Target, an HNH domain-containing protein: MPFASTTIRDRRRAEVRRRDGDAPCALQITADCQALGGEIDYDARPPHPRSFTVDHIVSSDEALRLGWSQAEADALDNCQAACRQCNRAKSSGAKPVDPIRVSYVNPRFI

Starting design, a 67-residue minibinder: QSRAEAYVQRMIRFLKKMKSSEEQSEEFVEKIIAQNSHNYSPMAQFMREKGLSREEAKQEMLRLLRQ

Predicted starting complex, target first:
Amino acid sequence: MPFASTTIRDRRRAEVRRRDGDAPCALQITADCQALGGEIDYDARPPHPRSFTVDHIVSSDEALRLGWSQAEADALDNCQAACRQCNRAKSSGAKPVDPIRVSYVNPRFI
Amino acid sequence: QSRAEAYVQRMIRFLKKMKSSEEQSEEFVEKIIAQNSHNYSPMAQFMREKGLSREEAKQEMLRLLRQ
Repeated sequence: MPFASTTIRDRRRAEVRRRDGDAPCALQITADCQALGGEIDYDARPPHPRSFTVDHIVSSDEALRLGWSQAEADALDNCQAACRQCNRAKSSGAKPVDPIRVSYVNPRFI
Repeated sequence: QSRAEAYVQRMIRFLKKMKSSEEQSEEFVEKIIAQNSHNYSPMAQFMREKGLSREEAKQEMLRLLRQ
């Protein structure tokens, strides 16, 4: 899910950090990520699986297929925080482990 | 305004700026929900906070886009 350049990606990552603070991973695809409530280690550096990355909410491939320019796909409003492990898992097509698949939980309970 | 509501409002603002047909907007909303509807995502949090199914969340976002 590439950005137009590493310069743009790094700028968007910094902007997401400023906008969202210590937000948890928005993807939470892996069981390890879900077990920690999506906690991102904002001090960690790649390749640490919990290091902070920026993710396209609508993937660049999908946005371009639907007629957006790369610049539109890379807009800050289309960016969110993700841990490295989940960002890589999304790119390889992994689906989230669903920890509540076996039972219904009332939303007010959680 | 919760973080989840802020997320949805950012996406609505983003989609309103695009020169997208009604069909393209519906497809984007559907993709956003499908890719981000698992347990702890901001979209799933929005759906839980409002008591919305996937289809109801889609309709709510489309309603917001038409405003």

The site on the target includes a hydrophobic patch of Ile57, Val58, Leu66 and Trp68, polar residues such as Arg19, Asp20, Glu62, Asp77 and Gln80, and a loop running from Ala26 to Ile29. The binder meets it mainly with its first two helices and the loop after them. Every structure and outcome here is a computer prediction, with no laboratory measurement behind it. Each candidate is made from the working design, the best so far, and compared with it.

## Candidate 1

Problem: If I introduce R10E and R48H, does predicted binding go down?

Solution: Yes, it drops. Binder Arg10, in helix 1, lies against target Arg19 despite their like charges, while binder Arg48, in helix 3, has no lasting contact. Glutamate might seem a better partner for an arginine, but the candidate has no reliable pose to show what happens. Neither substitution is kept.

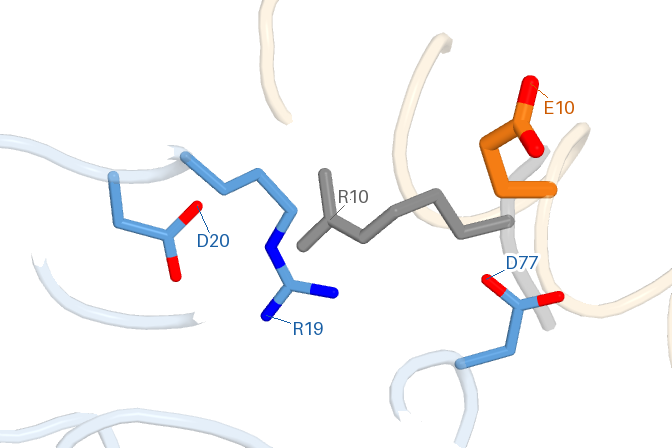
R10E near target Arg19, Asp20 and Asp77, with the old side chain gray, the new one orange and target residues blue. Each close-up shows one of several predicted models, with close polar atoms joined by dashes; the description keeps to bonds found in a majority of the models.

## Candidate 2

Problem: Does M11H improve predicted binding, or is it a liability?

Solution: It's a liability. Binder Met11, in helix 1, rests on target Ile57, and with histidine the binder cannot be placed with confidence. A polar ring probably suits this hydrophobic spot less well than a flexible, nonpolar chain. Met11 stays.

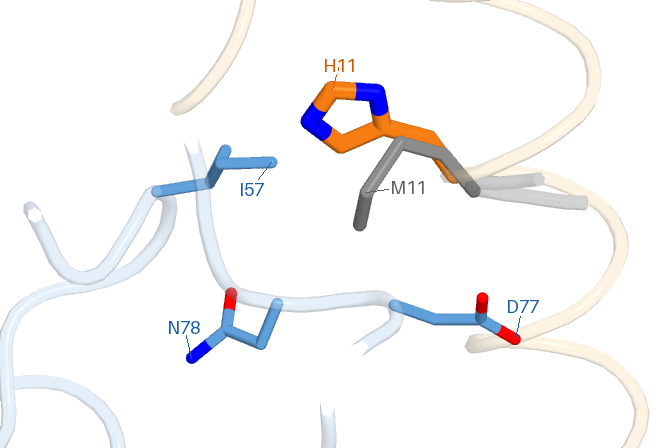
M11H beside target Ile57, Asp77 and Asn78.

## Candidate 3

Problem: Before I order E27Q with S41M, is the pair expected to hurt binding?

Solution: No, it's essentially neutral. In helix 2, binder Glu27 forms a salt bridge with target Arg65 and touches Leu66, but sits near acidic Glu62. Glutamine removes both attraction and repulsion and only grazes Leu66. In the binder's loop, Met41 gains contact with target Leu27 as binder His38 loses it. These changes may cancel, and the working design stands.

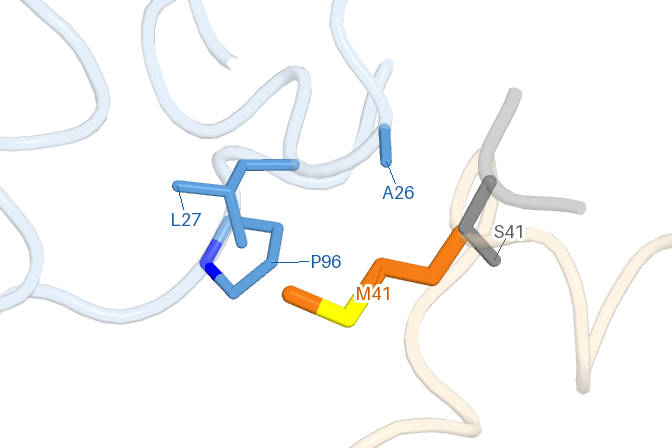
S41M with target Ala26, Leu27 and Pro96.

## Candidate 4

Problem: Is the variant with F14P and H38R predicted to bind more tightly than the working design?

Solution: No, predicted binding is weaker, and no dependable pose emerges. Binder Phe14 nestles among target Trp68, Ala75, Asp77 and Asn78, while binder His38 hydrogen-bonds to the backbone of target Leu27. Proline removes the aromatic ring and may disrupt helix 1, making it the likelier cause, though it is not tested alone. Both are dropped.

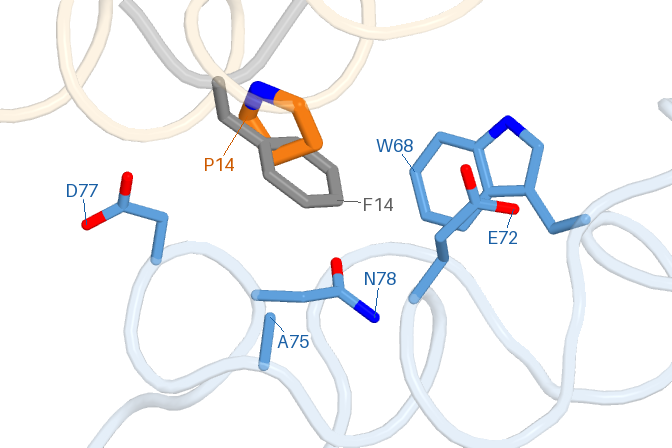
F14P among target Trp68, Glu72, Ala75, Asp77 and Asn78.

## Candidate 5

Problem: What is the expected affinity change for R10K with Q35H?

Solution: A decrease. Lysine keeps the charge of binder Arg10, and binder Gln35, in helix 2, only brushes target Ile57, Val58 and Ser59 beforehand. Even so, the pose becomes uncertain. Either arginine's shape or glutamine's amide could matter, and the pair cannot tell us which. Neither substitution carries forward.

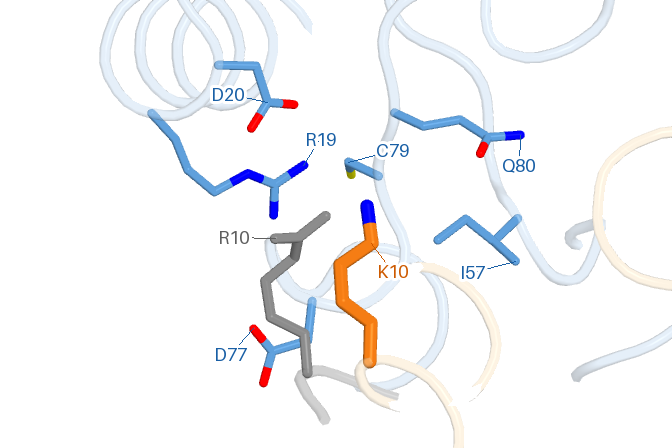
R10K with target residues including Arg19, Asp20 and Asp77.

## Candidate 6

Problem: So if I introduce F28L and N36V, does computed binding go down?

Solution: No, it goes up. Both positions are in helix 2. Binder Phe28 touches target Val58, Leu66 and Trp68, and leucine keeps the latter two. Binder Asn36 skims target Ile57 and Gln80, whereas valine has no consistent partner. Binder Ile32 also loses target Val58, so the contacts do not explain the gain. Both substitutions enter the working design.

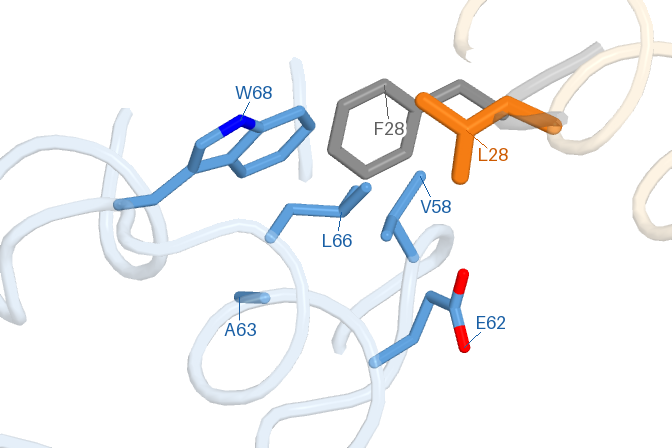
F28L facing target Val58, Leu66 and Trp68.

## Candidate 7

Problem: Do M18N and H38Y improve modelled binding, or are they a liability?

Solution: Neither; they're neutral. In the loop after helix 1, binder Asn18 meets target Trp68 and Glu72 as methionine does. Binder Tyr38 gives up histidine's contacts with target Leu27, Gln28 and Pro96, and binder Arg3 and Phe14 lose some packing. Those contacts appear dispensable in this setting. The working design is unchanged.

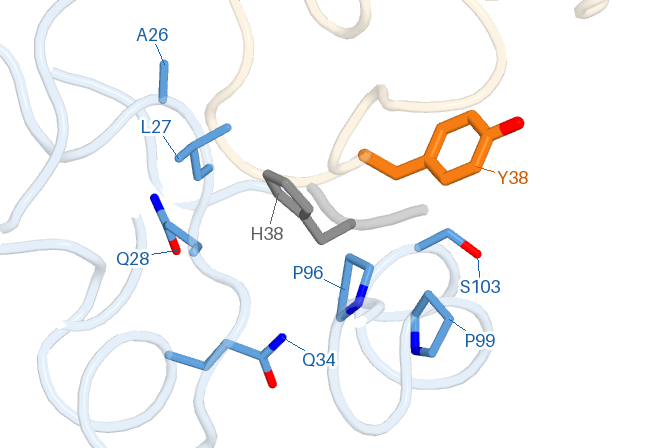
H38Y near target Leu27, Gln28 and Pro96.

## Candidate 8

Problem: Before R13G goes on the order sheet, is it predicted to hurt binding?

Solution: No, it makes essentially no difference. Binder Arg13, in helix 1, forms a salt bridge with target Asp77, which glycine cannot do. The bridge seems to add little, perhaps because water competes for both charges. With nothing gained, Arg13 stays.

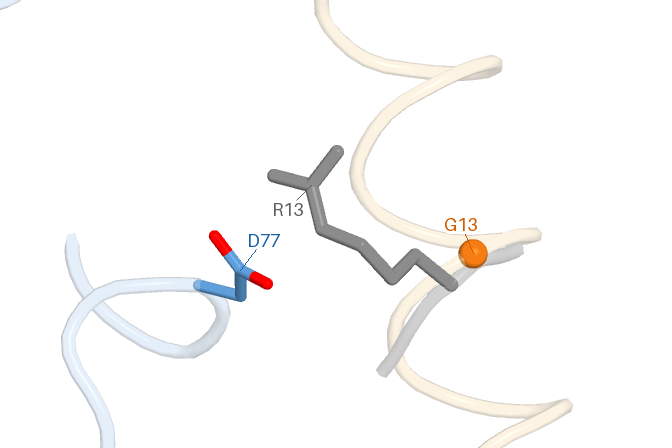
R13G opposite target Asp77.

## Candidate 9

Problem: Is the Y40N variant expected to bind more tightly than the working design?

Solution: Yes, the prediction is for tighter binding. Binder Tyr40, in the loop after helix 2, leans on target Gln28 and Gly37, while asparagine hardly reaches Gln28. Reduced contact does not explain the gain, though the loop may settle more easily without a bulky ring. Y40N is kept.

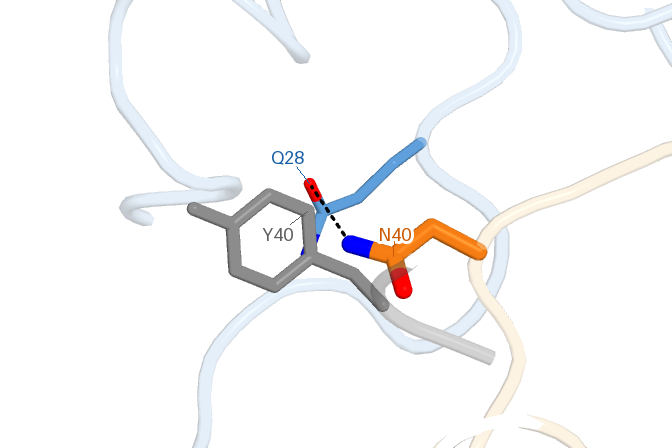
Y40N beside target Gln28, with the old binder laid onto the new pose.

## Candidate 10

Problem: What affinity change is expected from R13F with P42S?

Solution: A decrease. Binder Phe13 cannot form the salt bridge to target Asp77, and binder Arg10 loses its packing there too. In helix 3, binder Pro42 sits on target Ala26, which serine only grazes. Since glycine is tolerated at position 13, the lost bridge is an unlikely cause; the added ring or the missing proline is more plausible. Both substitutions are set aside.

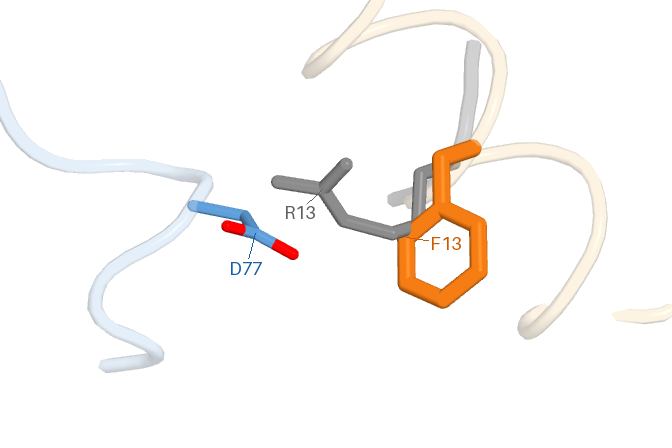
R13F next to target Asp77.

## Candidate 11

Problem: If I introduce N39G, does predicted binding fall?

Solution: No, it rises sharply. Binder Asn39, in the loop, has no stable contact, and glycine only just reaches target Gln28. The gains lie elsewhere: binder Tyr7 hydrogen-bonds to target Gln80, binder Arg10 forms a salt bridge with target Asp20, and binder Gln35 meets target Leu27. Binder Tyr7 and Lys31 lose packing against target Ile57 and Glu62, respectively. Glycine allows unusual backbone angles, which may let the helices seat better. N39G joins the working design.

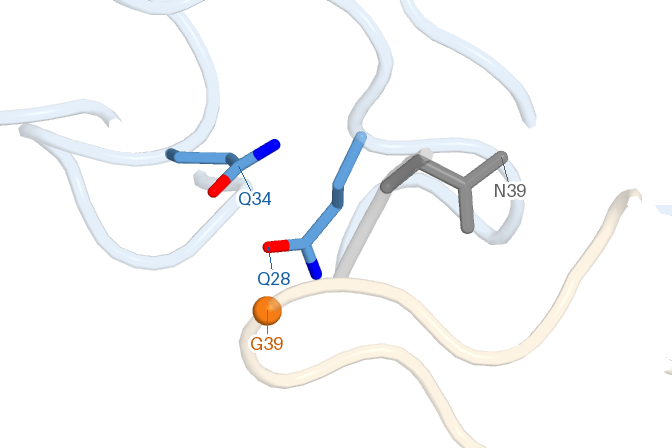
N39G near target Gln28 and Gln34, with the old binder laid onto the new pose.

## Candidate 12

Problem: Do I32K and N40F improve computed binding, or are they a liability?

Solution: They're a severe liability. Binder Ile32, in helix 2, covers target Ile57 and Val58, whereas lysine makes only glancing contact with Ile57 and Gln80. Binder Phe40 retains asparagine's backbone hydrogen bond to target Gln28 and its contact with Gly37. The pose shifts, and binder Met11, Phe14 and Gln35 lose packing, although binder Ser20 gains a hydrogen bond to target Trp68. A charge on the hydrophobic patch is the probable cause, but the ring at position 40 may contribute. Neither is kept.

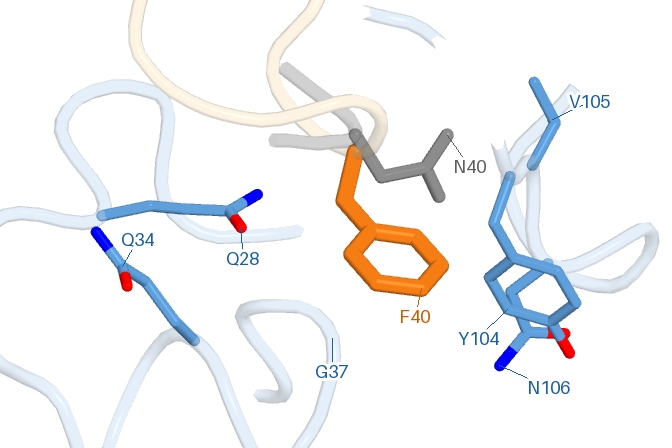
N40F with target residues including Gln28, Gln34 and Gly37.

## Candidate 13

Problem: Before I order M18F with H38R, does the pair hurt predicted binding?

Solution: No, it's essentially neutral. Binder Phe18 keeps target Trp68 but loses Glu72. Binder Arg38 keeps target Gln28, trades Pro96 for Ile29 and hydrogen-bonds to the Leu27 backbone, while binder Gln24 leaves target Leu66. That arginine is tolerated here points further toward proline as the trouble in candidate 4. The working design stands.

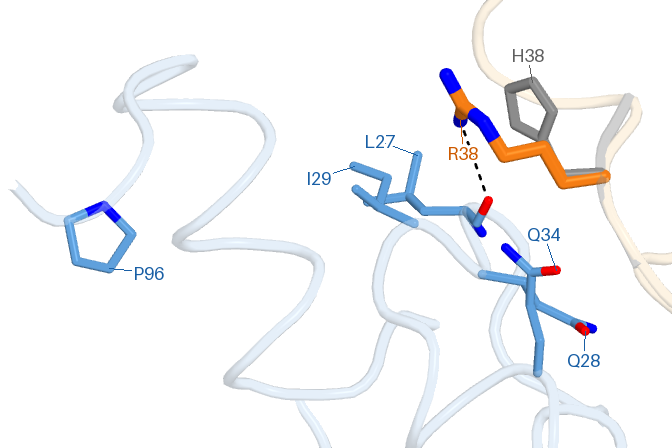
H38R alongside target Leu27, Gln28 and Ile29.

## Candidate 14

Problem: Is the H38E variant modelled to bind more tightly than the working design?

Solution: No, modelled binding is weaker. Binder Glu38 keeps target Pro96 but loses Gln28. Binder Gln35 also loses target Leu27, along with hydrogen bonds to target Lys90 and the Ile57 backbone. Tyrosine and arginine at position 38 both appear in neutral candidates, so the negative charge may be what fits poorly. His38 stays.

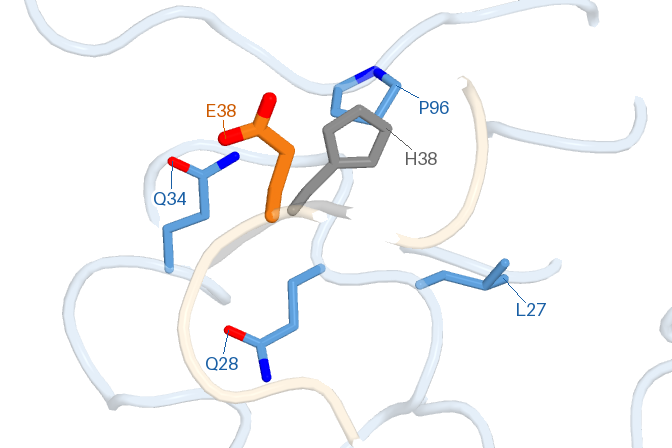
H38E near target Leu27, Gln28, Gln34 and Pro96.

## Candidate 15

Problem: What is the expected affinity change for S20M with V36N?

Solution: An increase. In the loop after helix 1, binder Met20 lies against target Trp68, which serine scarcely reaches. The restored binder Asn36 hydrogen-bonds to target Gln80, as valine's side chain cannot. Binder His38 gains target Ile29, while binder Arg10 loses its bridge to target Asp20 and binder Gln35 loses its packing on target Leu27 and bond to Ile57. Either substitution could supply the gain, and both are kept.

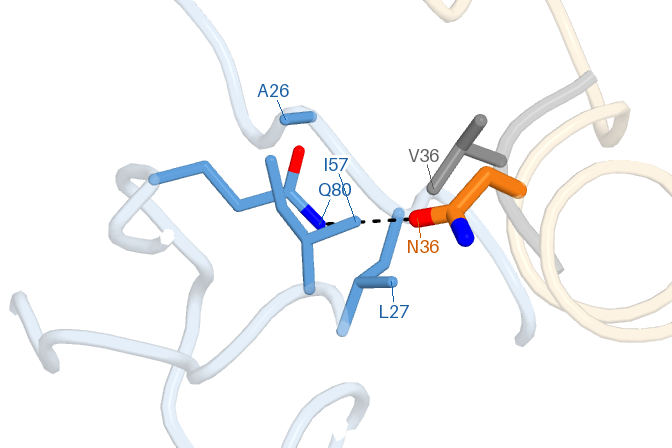
V36N among target Ala26, Leu27, Ile57 and Gln80.

## Candidate 16

Problem: So if I introduce L15R and G39D, does predicted binding go down?

Solution: Yes, it drops steeply, leaving no trustworthy pose. Binder Leu15, in helix 1, lightly touches target Val58 and Trp68, and binder Gly39 skims target Gln28 and Gln34. Arginine would bring a charge to the hydrophobic patch, and aspartate would restrict the loop. Either could be responsible, and both are rejected.

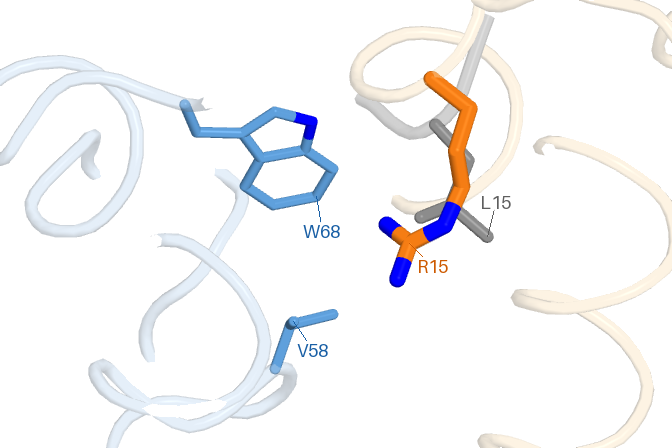
L15R beside target Val58 and Trp68.

## What this target wants

Candidate 15 is the best overall, ranking far above the start with a confidently predicted interface. It differs from the starting design by S20M, F28L, N39G and Y40N.

Final design: QSRAEAYVQRMIRFLKKMKMSEEQSEELVEKIIAQNSHGNSPMAQFMREKGLSREEAKQEMLRLLRQ

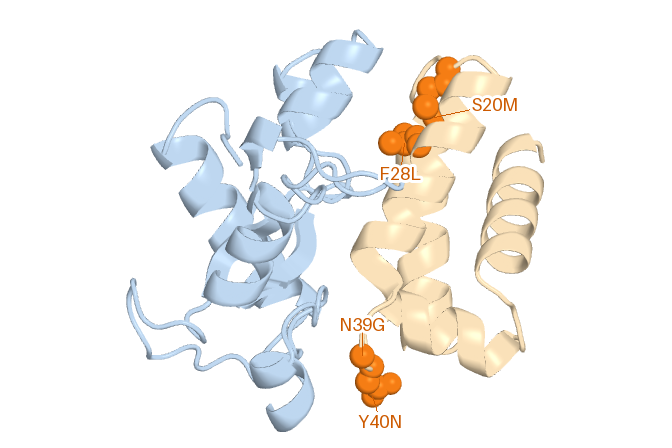
The final complex, with the target pale blue, the binder pale orange and side chains that differ from the start as orange spheres.

The predictions favor nonpolar cover for the target's hydrophobic patch: binder Met11 and Ile32 on target Ile57, and binder Phe14, Met20 and Leu28 around target Trp68. Beside that patch, binder Tyr7 and Asn36 offer hydrogen bonds to target Gln80, and binder Pro42 rests on target Ala26. Much of this evidence comes from paired substitutions or contacts alone.

The clearest single gains are in the binder's loop after helix 2, where the predictions favor glycine at 39 and asparagine over tyrosine at 40. Binder position 18 appears tolerant and the Arg13 salt bridge dispensable, while Arg10 seems safest left alone. The predictions disfavor histidine at 11 and glutamate at 38 and, less certainly, proline at 14, positive charge at 15 or 32, and aspartate at 39.